Side-chain changes in a minibinder against an MmcQ/YjbR family protein

The target is an MmcQ/YjbR family DNA-binding protein from Oscillospiraceae.

Target sequence: MSRPAQKQRLAAFAQEAFGVLPEYLWADSPGCFVLRHPISKKWFAVFMEVSGRRLGLESGEMVSIVNVKCDPLLIGSLLMEEGFFPAYHMNKSLWISILLDEKTGDKHIASLLEMSYEAVSLKRKKRRGAQEKSGELNP

Starting binder sequence: ELEKYLKKIKKFPSKSAKKLYKKLSNKDVRKQAKKIQKAIDEVSKIMAEVVKEIKKKGSKKERRDAIFLLLDLRRFLKKLLKKQ

The predicted pose of the binder on its target:
Amino acid sequence: MSRPAQKQRLAAFAQEAFGVLPEYLWADSPGCFVLRHPISKKWFAVFMEVSGRRLGLESGEMVSIVNVKCDPLLIGSLLMEEGFFPAYHMNKSLWISILLDEKTGDKHIASLLEMSYEAVSLKRKKRRGAQEKSGELNP
Amino acid sequence: ELEKYLKKIKKFPSKSAKKLYKKLSNKDVRKQAKKIQKAIDEVSKIMAEVVKEIKKKGSKKERRDAIFLLLDLRRFLKKLLKKQ
């Protein structure tokens, strides 16, 4: 039996840890899905298939990434590590892209997913009906 | 558990990591929710500074290890807090 791909393993982790399931919001991009906080309704992860060229890699082969919200204080440090890139399509000041090529381990990415989930959590009722566009892609 | 994290943190070439080690070596951290929350906050606060200090004095491996060790410690402390 083959091992599930890293993105499937991370989706399973998110279901177990946060009780959330993938939402497939783009019919013409069936490999792309978001994870949404169940209370704040904000996106905390965006899984995508993109050309490596979009990440600045020499190869144009399609790769899997996950975008997560990241503490701005850590983004600069993480960008120095293999497998971390300026956020694709998301606000680069608040998000970071992680290459899902097995080189960054599941435990490390899970820790970053947890941080992102907490970053979008409501601490109290500061905005009824207010919406950050939930990390919607900004063309 | 906590002791495993503390042993590794102590060895990083970072003054801020050594200060964190001293703050978290308090026996009461494990037993009191307020102290666990303060520990979580402290880890979050100094993470970038520890990584910066290791960049100056340490290896790429030590820098990467520190990032993920501190994230993992923060996750452990949050789990511990939930058990309170």

All structures and outcomes here are computed predictions, and none rests on a binding measurement.

The first mutant changes the binder's phenylalanine 68 to alanine and aspartate 72 to lysine. Phe68 rests against the target's Phe84, His108 and Leu112, while Asp72 forms a salt bridge with its Lys107. In silico, the mutant greatly underperforms the starting design, which remains the baseline. No reliable complex is predicted. Removing the ring and placing a positive charge near Lys107 could each be responsible.

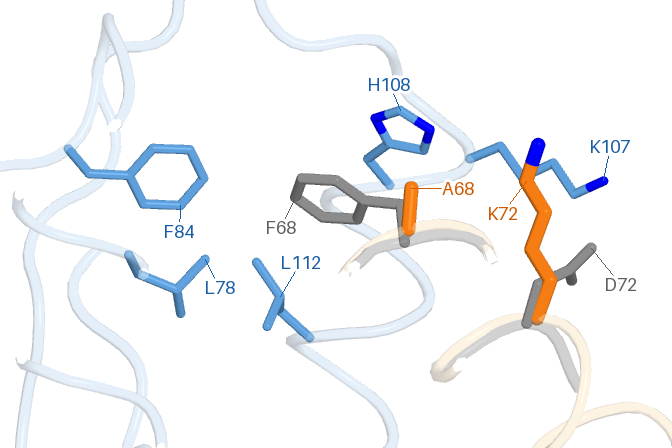
Phenylalanine 68 to alanine and aspartate 72 to lysine, overlaid on the baseline pose, with old side chains gray, new ones orange and target residues, including Phe84, Lys107 and His108, blue. The close-ups each come from a single predicted structure, whose polar contacts are dashed; the discussion ignores those that don't recur across predictions.

Binder arginine 63 to lysine is paired with phenylalanine 68 to tyrosine. Arg63 touches the target's Met80 and pairs with Glu81, and Phe68 lies against Phe84, His108 and Leu112. The pair comes out far behind in the prediction. Although both changes are conservative, the binder cannot be placed with confidence. An added hydroxyl may suit this largely nonpolar patch poorly.

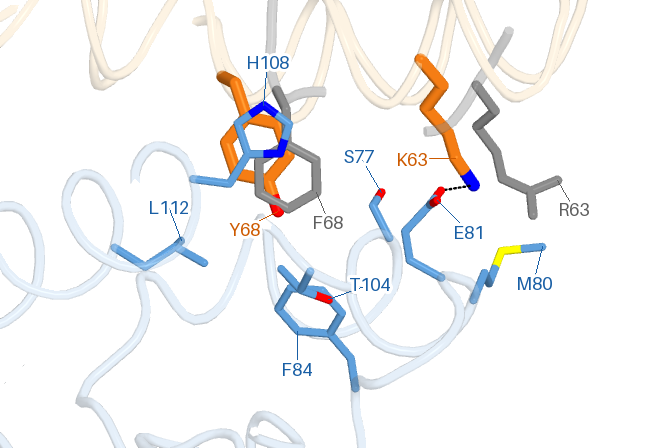
Arginine 63 to lysine and phenylalanine 68 to tyrosine, with target Met80, Glu81, Phe84 and His108.

Arginine 63 to asparagine comes with leucine 71 to methionine, altering the binder's partner for target Met80 and Glu81 and its contact with Leu112 and Met115. This mutant underperforms by a wide margin in silico. Its placement is uncertain, perhaps because asparagine cannot form the salt bridge or because flexible methionine fits less well than leucine.

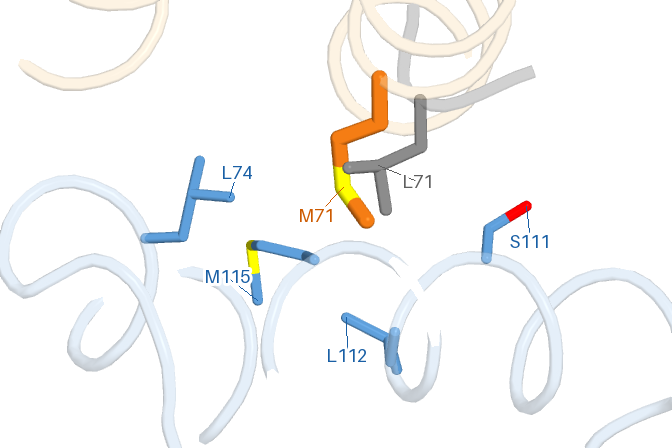
Leucine 71 to methionine, with target Leu112 and Met115.

The next mutant changes binder lysine 55 to asparagine, arginine 64 to lysine and arginine 75 to histidine. On the target, Lys55 touches Met80, Arg64 pairs with Glu81 and hydrogen-bonds to Thr104, and Arg75 pairs with Glu114. The mutant comes out far ahead in the prediction and becomes the baseline.

The binder repositions, with Asn55 only grazing Met80 and Lys64 staying against Glu81. His75 lies against the target's Phe13, Lys107 and Ser111 and hydrogen-bonds to Glu114. New hydrogen bonds also join the binder's Leu71 backbone to Ser111 and its Asp72 to His108. A compact ring at position 75 may let the helix seat more closely, although the three changes cannot be credited separately.

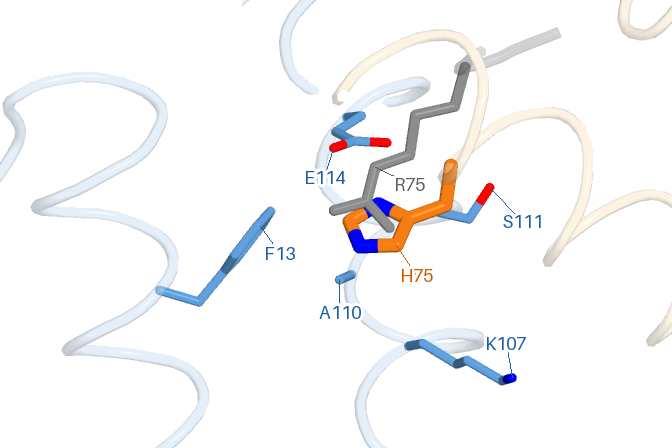
Arginine 75 to histidine, with target Phe13, Lys107, Ser111 and Glu114.

Binder methionine 47 to serine, phenylalanine 68 to tryptophan and lysine 82 to glutamate are tested together. Met47 contacts the target's Leu74 and Met115, Phe68 its Phe84 and His108, and Lys82 bonds to its Glu16. The result falls far behind the baseline in the prediction. Trp68 hydrogen-bonds to His108, but Ser47 scarcely reaches Leu74, Glu82 has no lasting partner, and the shifted binder loses the Leu71 and Asp72 hydrogen bonds. Reduced nonpolar contact, a bulkier ring and the charge reversal may all contribute.

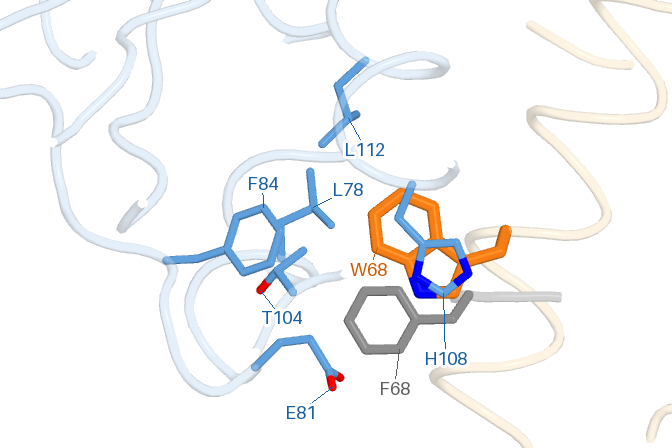
Phenylalanine 68 to tryptophan, with target Phe84, His108 and Leu112.

Lysine 64 to arginine is combined with lysine 78 to glutamate. The binder's Lys64 lies against target Glu81, and its Lys78 touches Glu114 and pairs with Glu118. In silico, the combination underperforms heavily. Arg64 bonds to Glu81, Thr104 and the backbone of target Glu82, yet Glu78 merely brushes Met115 and the binder moves, losing its hydrogen bond to Ser111. Repulsion between Glu78 and the target's glutamates plausibly outweighs the added bonds.

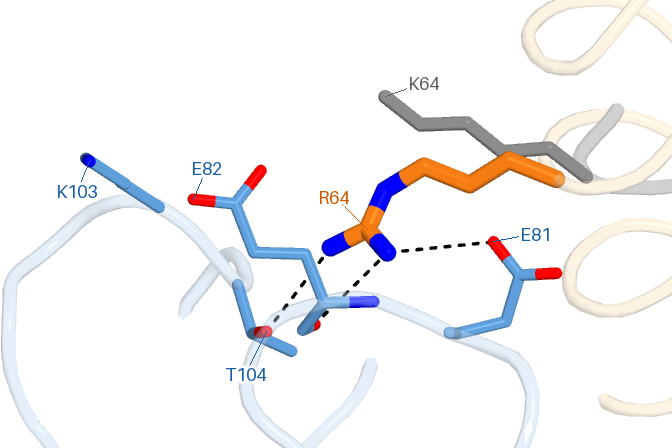
Lysine 64 to arginine, with target Glu81, Glu82 and Thr104.

Another mutant changes binder valine 51 to alanine and lysine 82 to arginine. Val51 touches the target's Ser77, and Lys82 bonds to the side chain and backbone of Glu16. It outperforms the baseline in silico, and both changes are carried forward.

Ala51 now meets the target's Leu73, while Arg82 lies against Ala17 and pairs with Glu114. The binder's Ile54 gains contact with Ser77 and Met80, and Asn55 hydrogen-bonds to the Leu73 backbone, although Arg63 loses Met80 and Glu81. The smaller alanine may let its helix approach the target, and arginine's reach may suit Glu114, but neither change is tested alone.

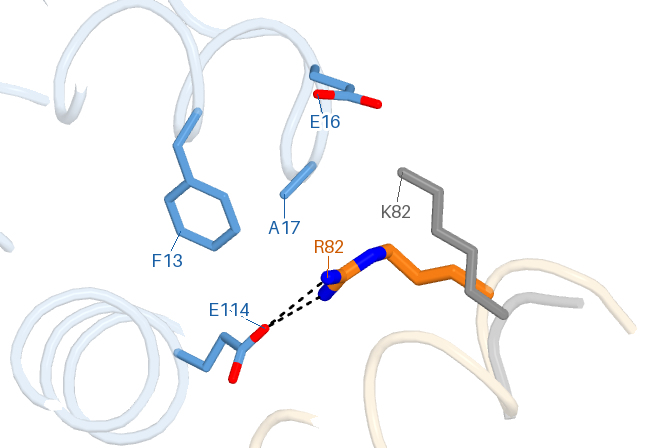
Lysine 82 to arginine, with target Glu16, Ala17 and Glu114.

Binder aspartate 72 to asparagine accompanies arginine 74 to leucine. Asp72 hydrogen-bonds to the target's His108, while Arg74 touches Met115 and pairs with Glu118. The prediction puts this mutant far behind. In an altered pose, Asn72 bonds to Ser111, the new leucine meets the target's Leu74, and binder Met47, Ala51 and Ile54 each lose contacts. The two charged residues probably help hold the binder in register.

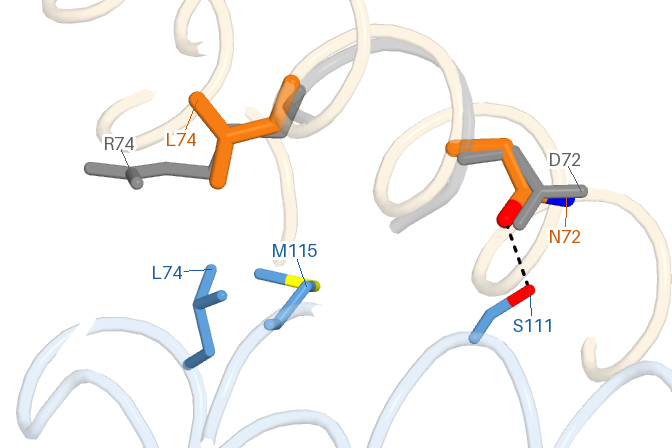
Aspartate 72 to asparagine and arginine 74 to leucine, with the baseline binder overlaid on the new pose beside target Leu74, Ser111 and Met115.

Isoleucine 54 to lysine, leucine 71 to valine and arginine 74 to glutamine are introduced into the binder together. On the target, Ile54 covers Ser77 and Met80, Leu71 sits against His108, Ser111 and Leu112, and Arg74 engages Met115 and Glu118. The mutant underperforms severely in silico. No dependable arrangement emerges, possibly because nonpolar contact is reduced at two positions while a salt bridge is removed.

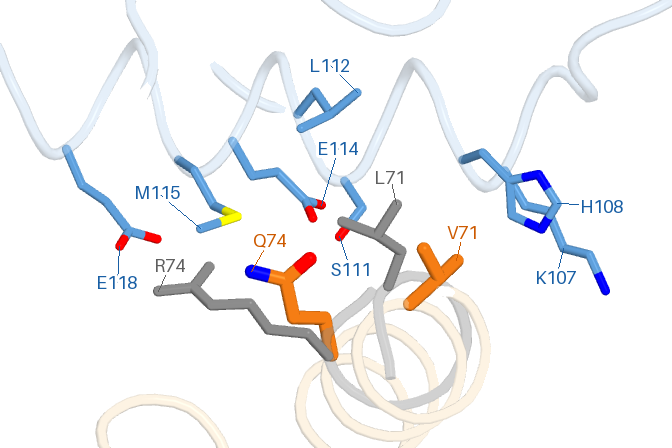
Leucine 71 to valine and arginine 74 to glutamine, overlaid on the baseline pose near target Leu112, Met115 and Glu118.

The following mutant changes binder asparagine 55 to threonine and lysine 64 to tyrosine. Asn55 touches target Gly76 and hydrogen-bonds to the backbone of Leu73 and Ser77, while Lys64 pairs with Glu81. It comes out a long way behind in the prediction. Thr55 holds no stable contact, Tyr64 touches Glu81 and bonds to His108, and the binder shifts. Threonine is probably too short to replace the amide's backbone bonds, and tyrosine cannot supply the salt bridge.

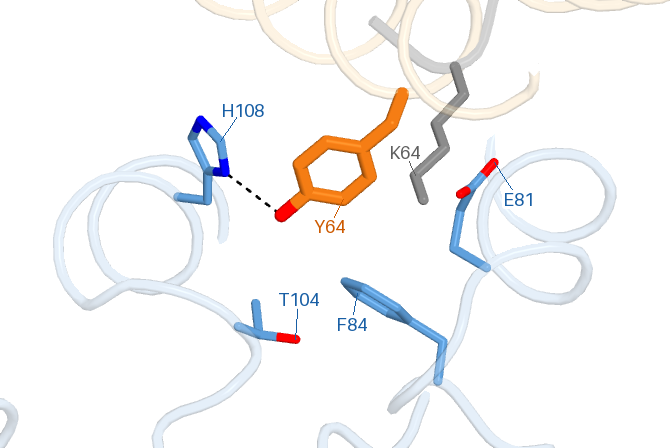
Lysine 64 to tyrosine, with target Glu81 and His108.

Binder lysine 52 to proline is paired with lysine 78 to histidine. Lys52 rests on the target's Leu73, and Lys78 touches Glu114 and pairs with Glu118. This mutant underperforms in silico. Pro52 leaves Leu73, His78 offers Glu118 a hydrogen bond in place of the salt bridge, and binder Asp41 lies near that like-charged glutamate. Proline may also distort its helix, which would fit the contacts lost by binder Met47, Ala51 and Ile54.

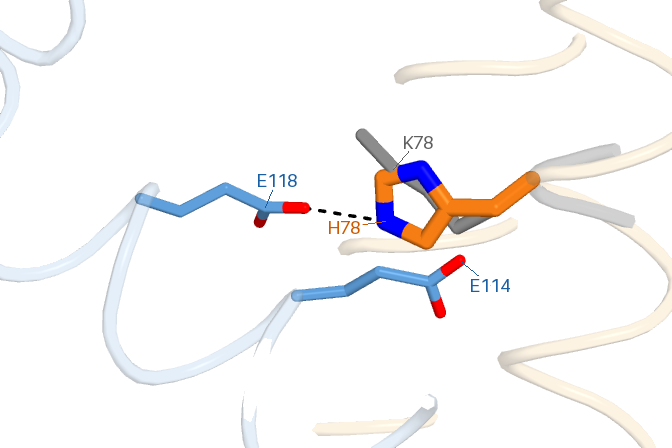
Lysine 78 to histidine, with target Glu114 and Glu118.

Leucine 71 to phenylalanine is combined with aspartate 72 to isoleucine. The binder's Leu71 nestles against target His108, Ser111 and Leu112, and Asp72 bonds to His108. The prediction places the mutant far behind the baseline. The complex is poorly defined, perhaps because the ring crowds the leucine's site and isoleucine's side chain cannot hydrogen-bond.

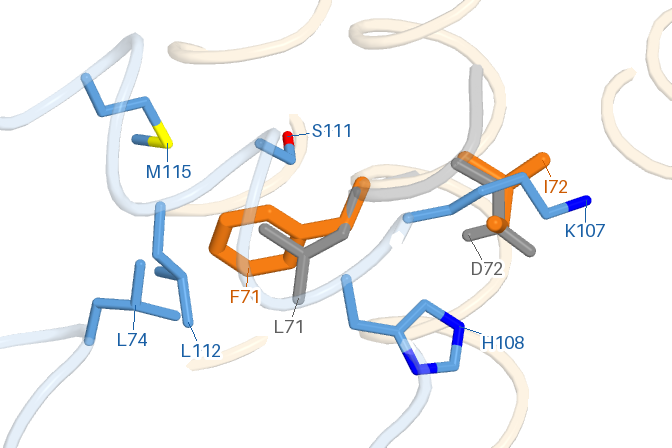
Leucine 71 to phenylalanine and aspartate 72 to isoleucine, overlaid on the baseline pose near target His108, Ser111 and Leu112.

Leucine 71 to phenylalanine is then tested with aspartate 72 to serine, replacing the same binder contacts around target His108. This version also underperforms greatly in silico. A small polar residue at position 72 does not restore a credible complex. The shared phenylalanine may be at fault, but both mutants also lack the aspartate.

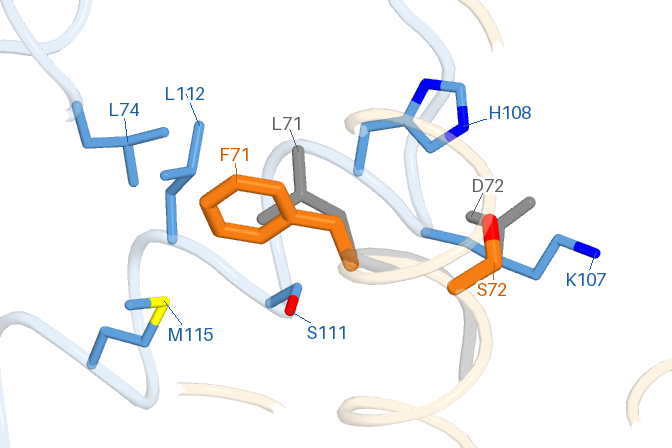
Leucine 71 to phenylalanine and aspartate 72 to serine, overlaid on the baseline pose near target His108, Ser111 and Leu112.

Binder isoleucine 67 to valine comes with phenylalanine 68 to tyrosine. Ile67 touches the target's Leu74, and Phe68 its Glu81, Phe84 and His108. The two changes come out far behind in the prediction. Val67 only skims Leu74, Ser77 and Leu78, Tyr68 keeps just His108, and binder Asn55 loses its bonds to the target backbone. The shorter side chain and the added hydroxyl probably loosen the fit.

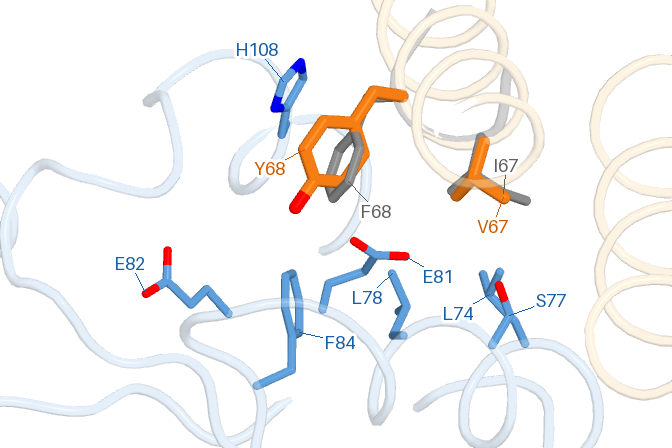
Isoleucine 67 to valine and phenylalanine 68 to tyrosine, with target Leu74, Phe84 and His108.

A further mutant changes binder phenylalanine 68 to glutamine and arginine 82 to lysine. Phe68 contacts target Glu81, Phe84 and His108, while Arg82 engages Ala17 and Glu114. In silico it underperforms by a large margin. Gln68 hydrogen-bonds to His108 and Ser111 but leaves Phe84, Lys82 finds no consistent partner, and the displaced binder loses contacts at Ala51 and Ile54. The new polar bonds apparently do not make up for the ring and the salt bridge.

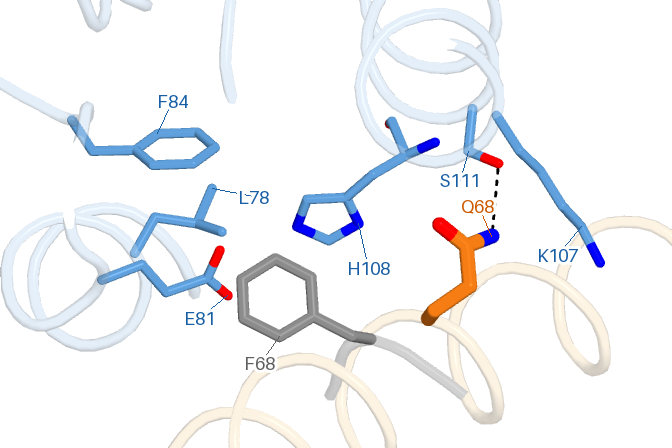
Phenylalanine 68 to glutamine, with target Phe84, His108 and Ser111.

Binder lysine 64 to glutamate, leucine 71 to glutamine and arginine 82 to serine are made together. Lys64 and Arg82 pair with the target's Glu81 and Glu114, respectively, and Leu71 contacts His108, Ser111 and Leu112. The mutant lands far behind in the prediction. Its position on the target is unresolved, plausibly because it gives up salt bridges, sets like charges together and makes a nonpolar contact polar.

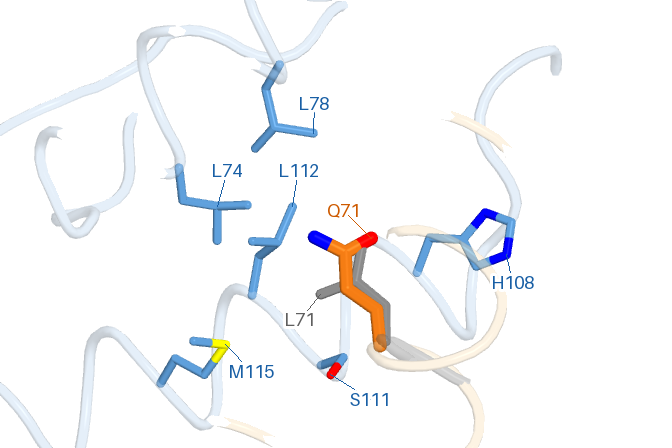
Leucine 71 to glutamine, overlaid on the baseline pose near target His108, Ser111 and Leu112.

Alanine 51 to methionine is paired with serine 59 to glycine. The binder's Ala51 touches target Leu73, and Ser59, in a loop, touches Met80 and hydrogen-bonds to Glu81. The pair underperforms the baseline in silico. Met51 meets Ser77, as valine did, Gly59 keeps no contact, and binder Ile54 loses Ser77 and Met80. A larger residue at position 51 may hold the helix away, though the lost serine bond could matter as much.

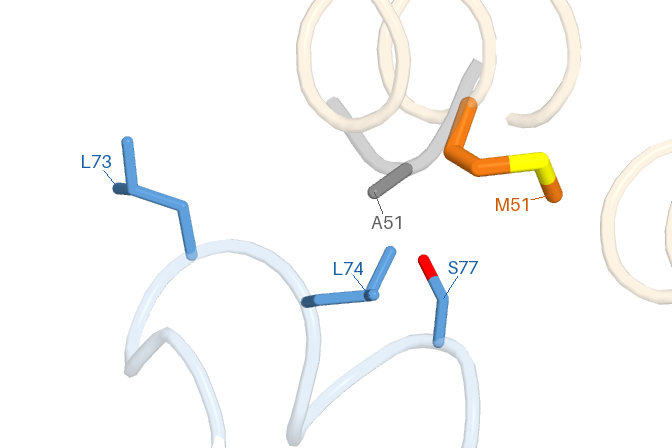
Alanine 51 to methionine, with target Leu73, Leu74 and Ser77.

The best design overall carries valine 51 to alanine, lysine 55 to asparagine, arginine 64 to lysine, arginine 75 to histidine and lysine 82 to arginine. It far outperforms the starting design in silico, and its interface is predicted with confidence.

Final binder sequence: ELEKYLKKIKKFPSKSAKKLYKKLSNKDVRKQAKKIQKAIDEVSKIMAEVAKEINKKGSKKERKDAIFLLLDLRHFLKKLLRKQ

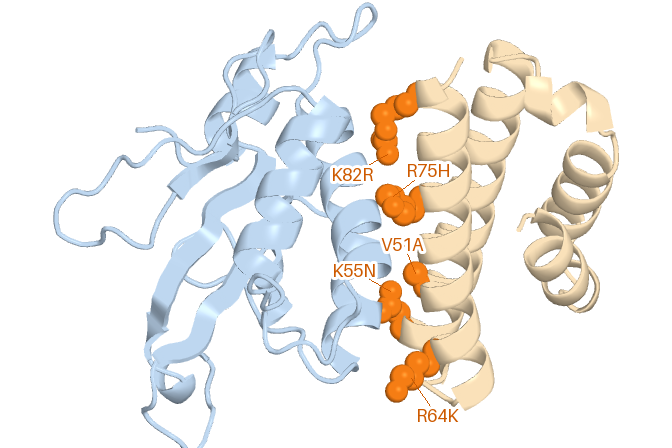
The final complex, with the target pale blue, the binder pale orange and the side chains that differ from the start as orange spheres.

The predictions favor a binder with a closely fitted nonpolar core: Phe68 against the target's Phe84 and His108, Leu71 against Ser111 and Leu112, Met47 and Ile67 against Leu74, and Ile54 against Ser77 and Met80. Beside target Leu73, they favor a small residue at binder position 51 and an asparagine at 55 that can bond to the target backbone. Binder Asp72 and Ser59 supply hydrogen bonds to His108 and Glu81, and His75 fits among Phe13, Lys107, Ser111 and Glu114. Positive side chains suit the target's glutamates, with Lys64 facing Glu81, Arg74 and Lys78 facing Glu118, and Arg82 facing Glu114.

The predictions disfavor resizing or adding polarity to binder positions 68 and 71, replacing Asp72, removing or reversing those positive charges, and placing proline in a contact helix. Because every mutant combines changes, these preferences for individual positions remain inferences.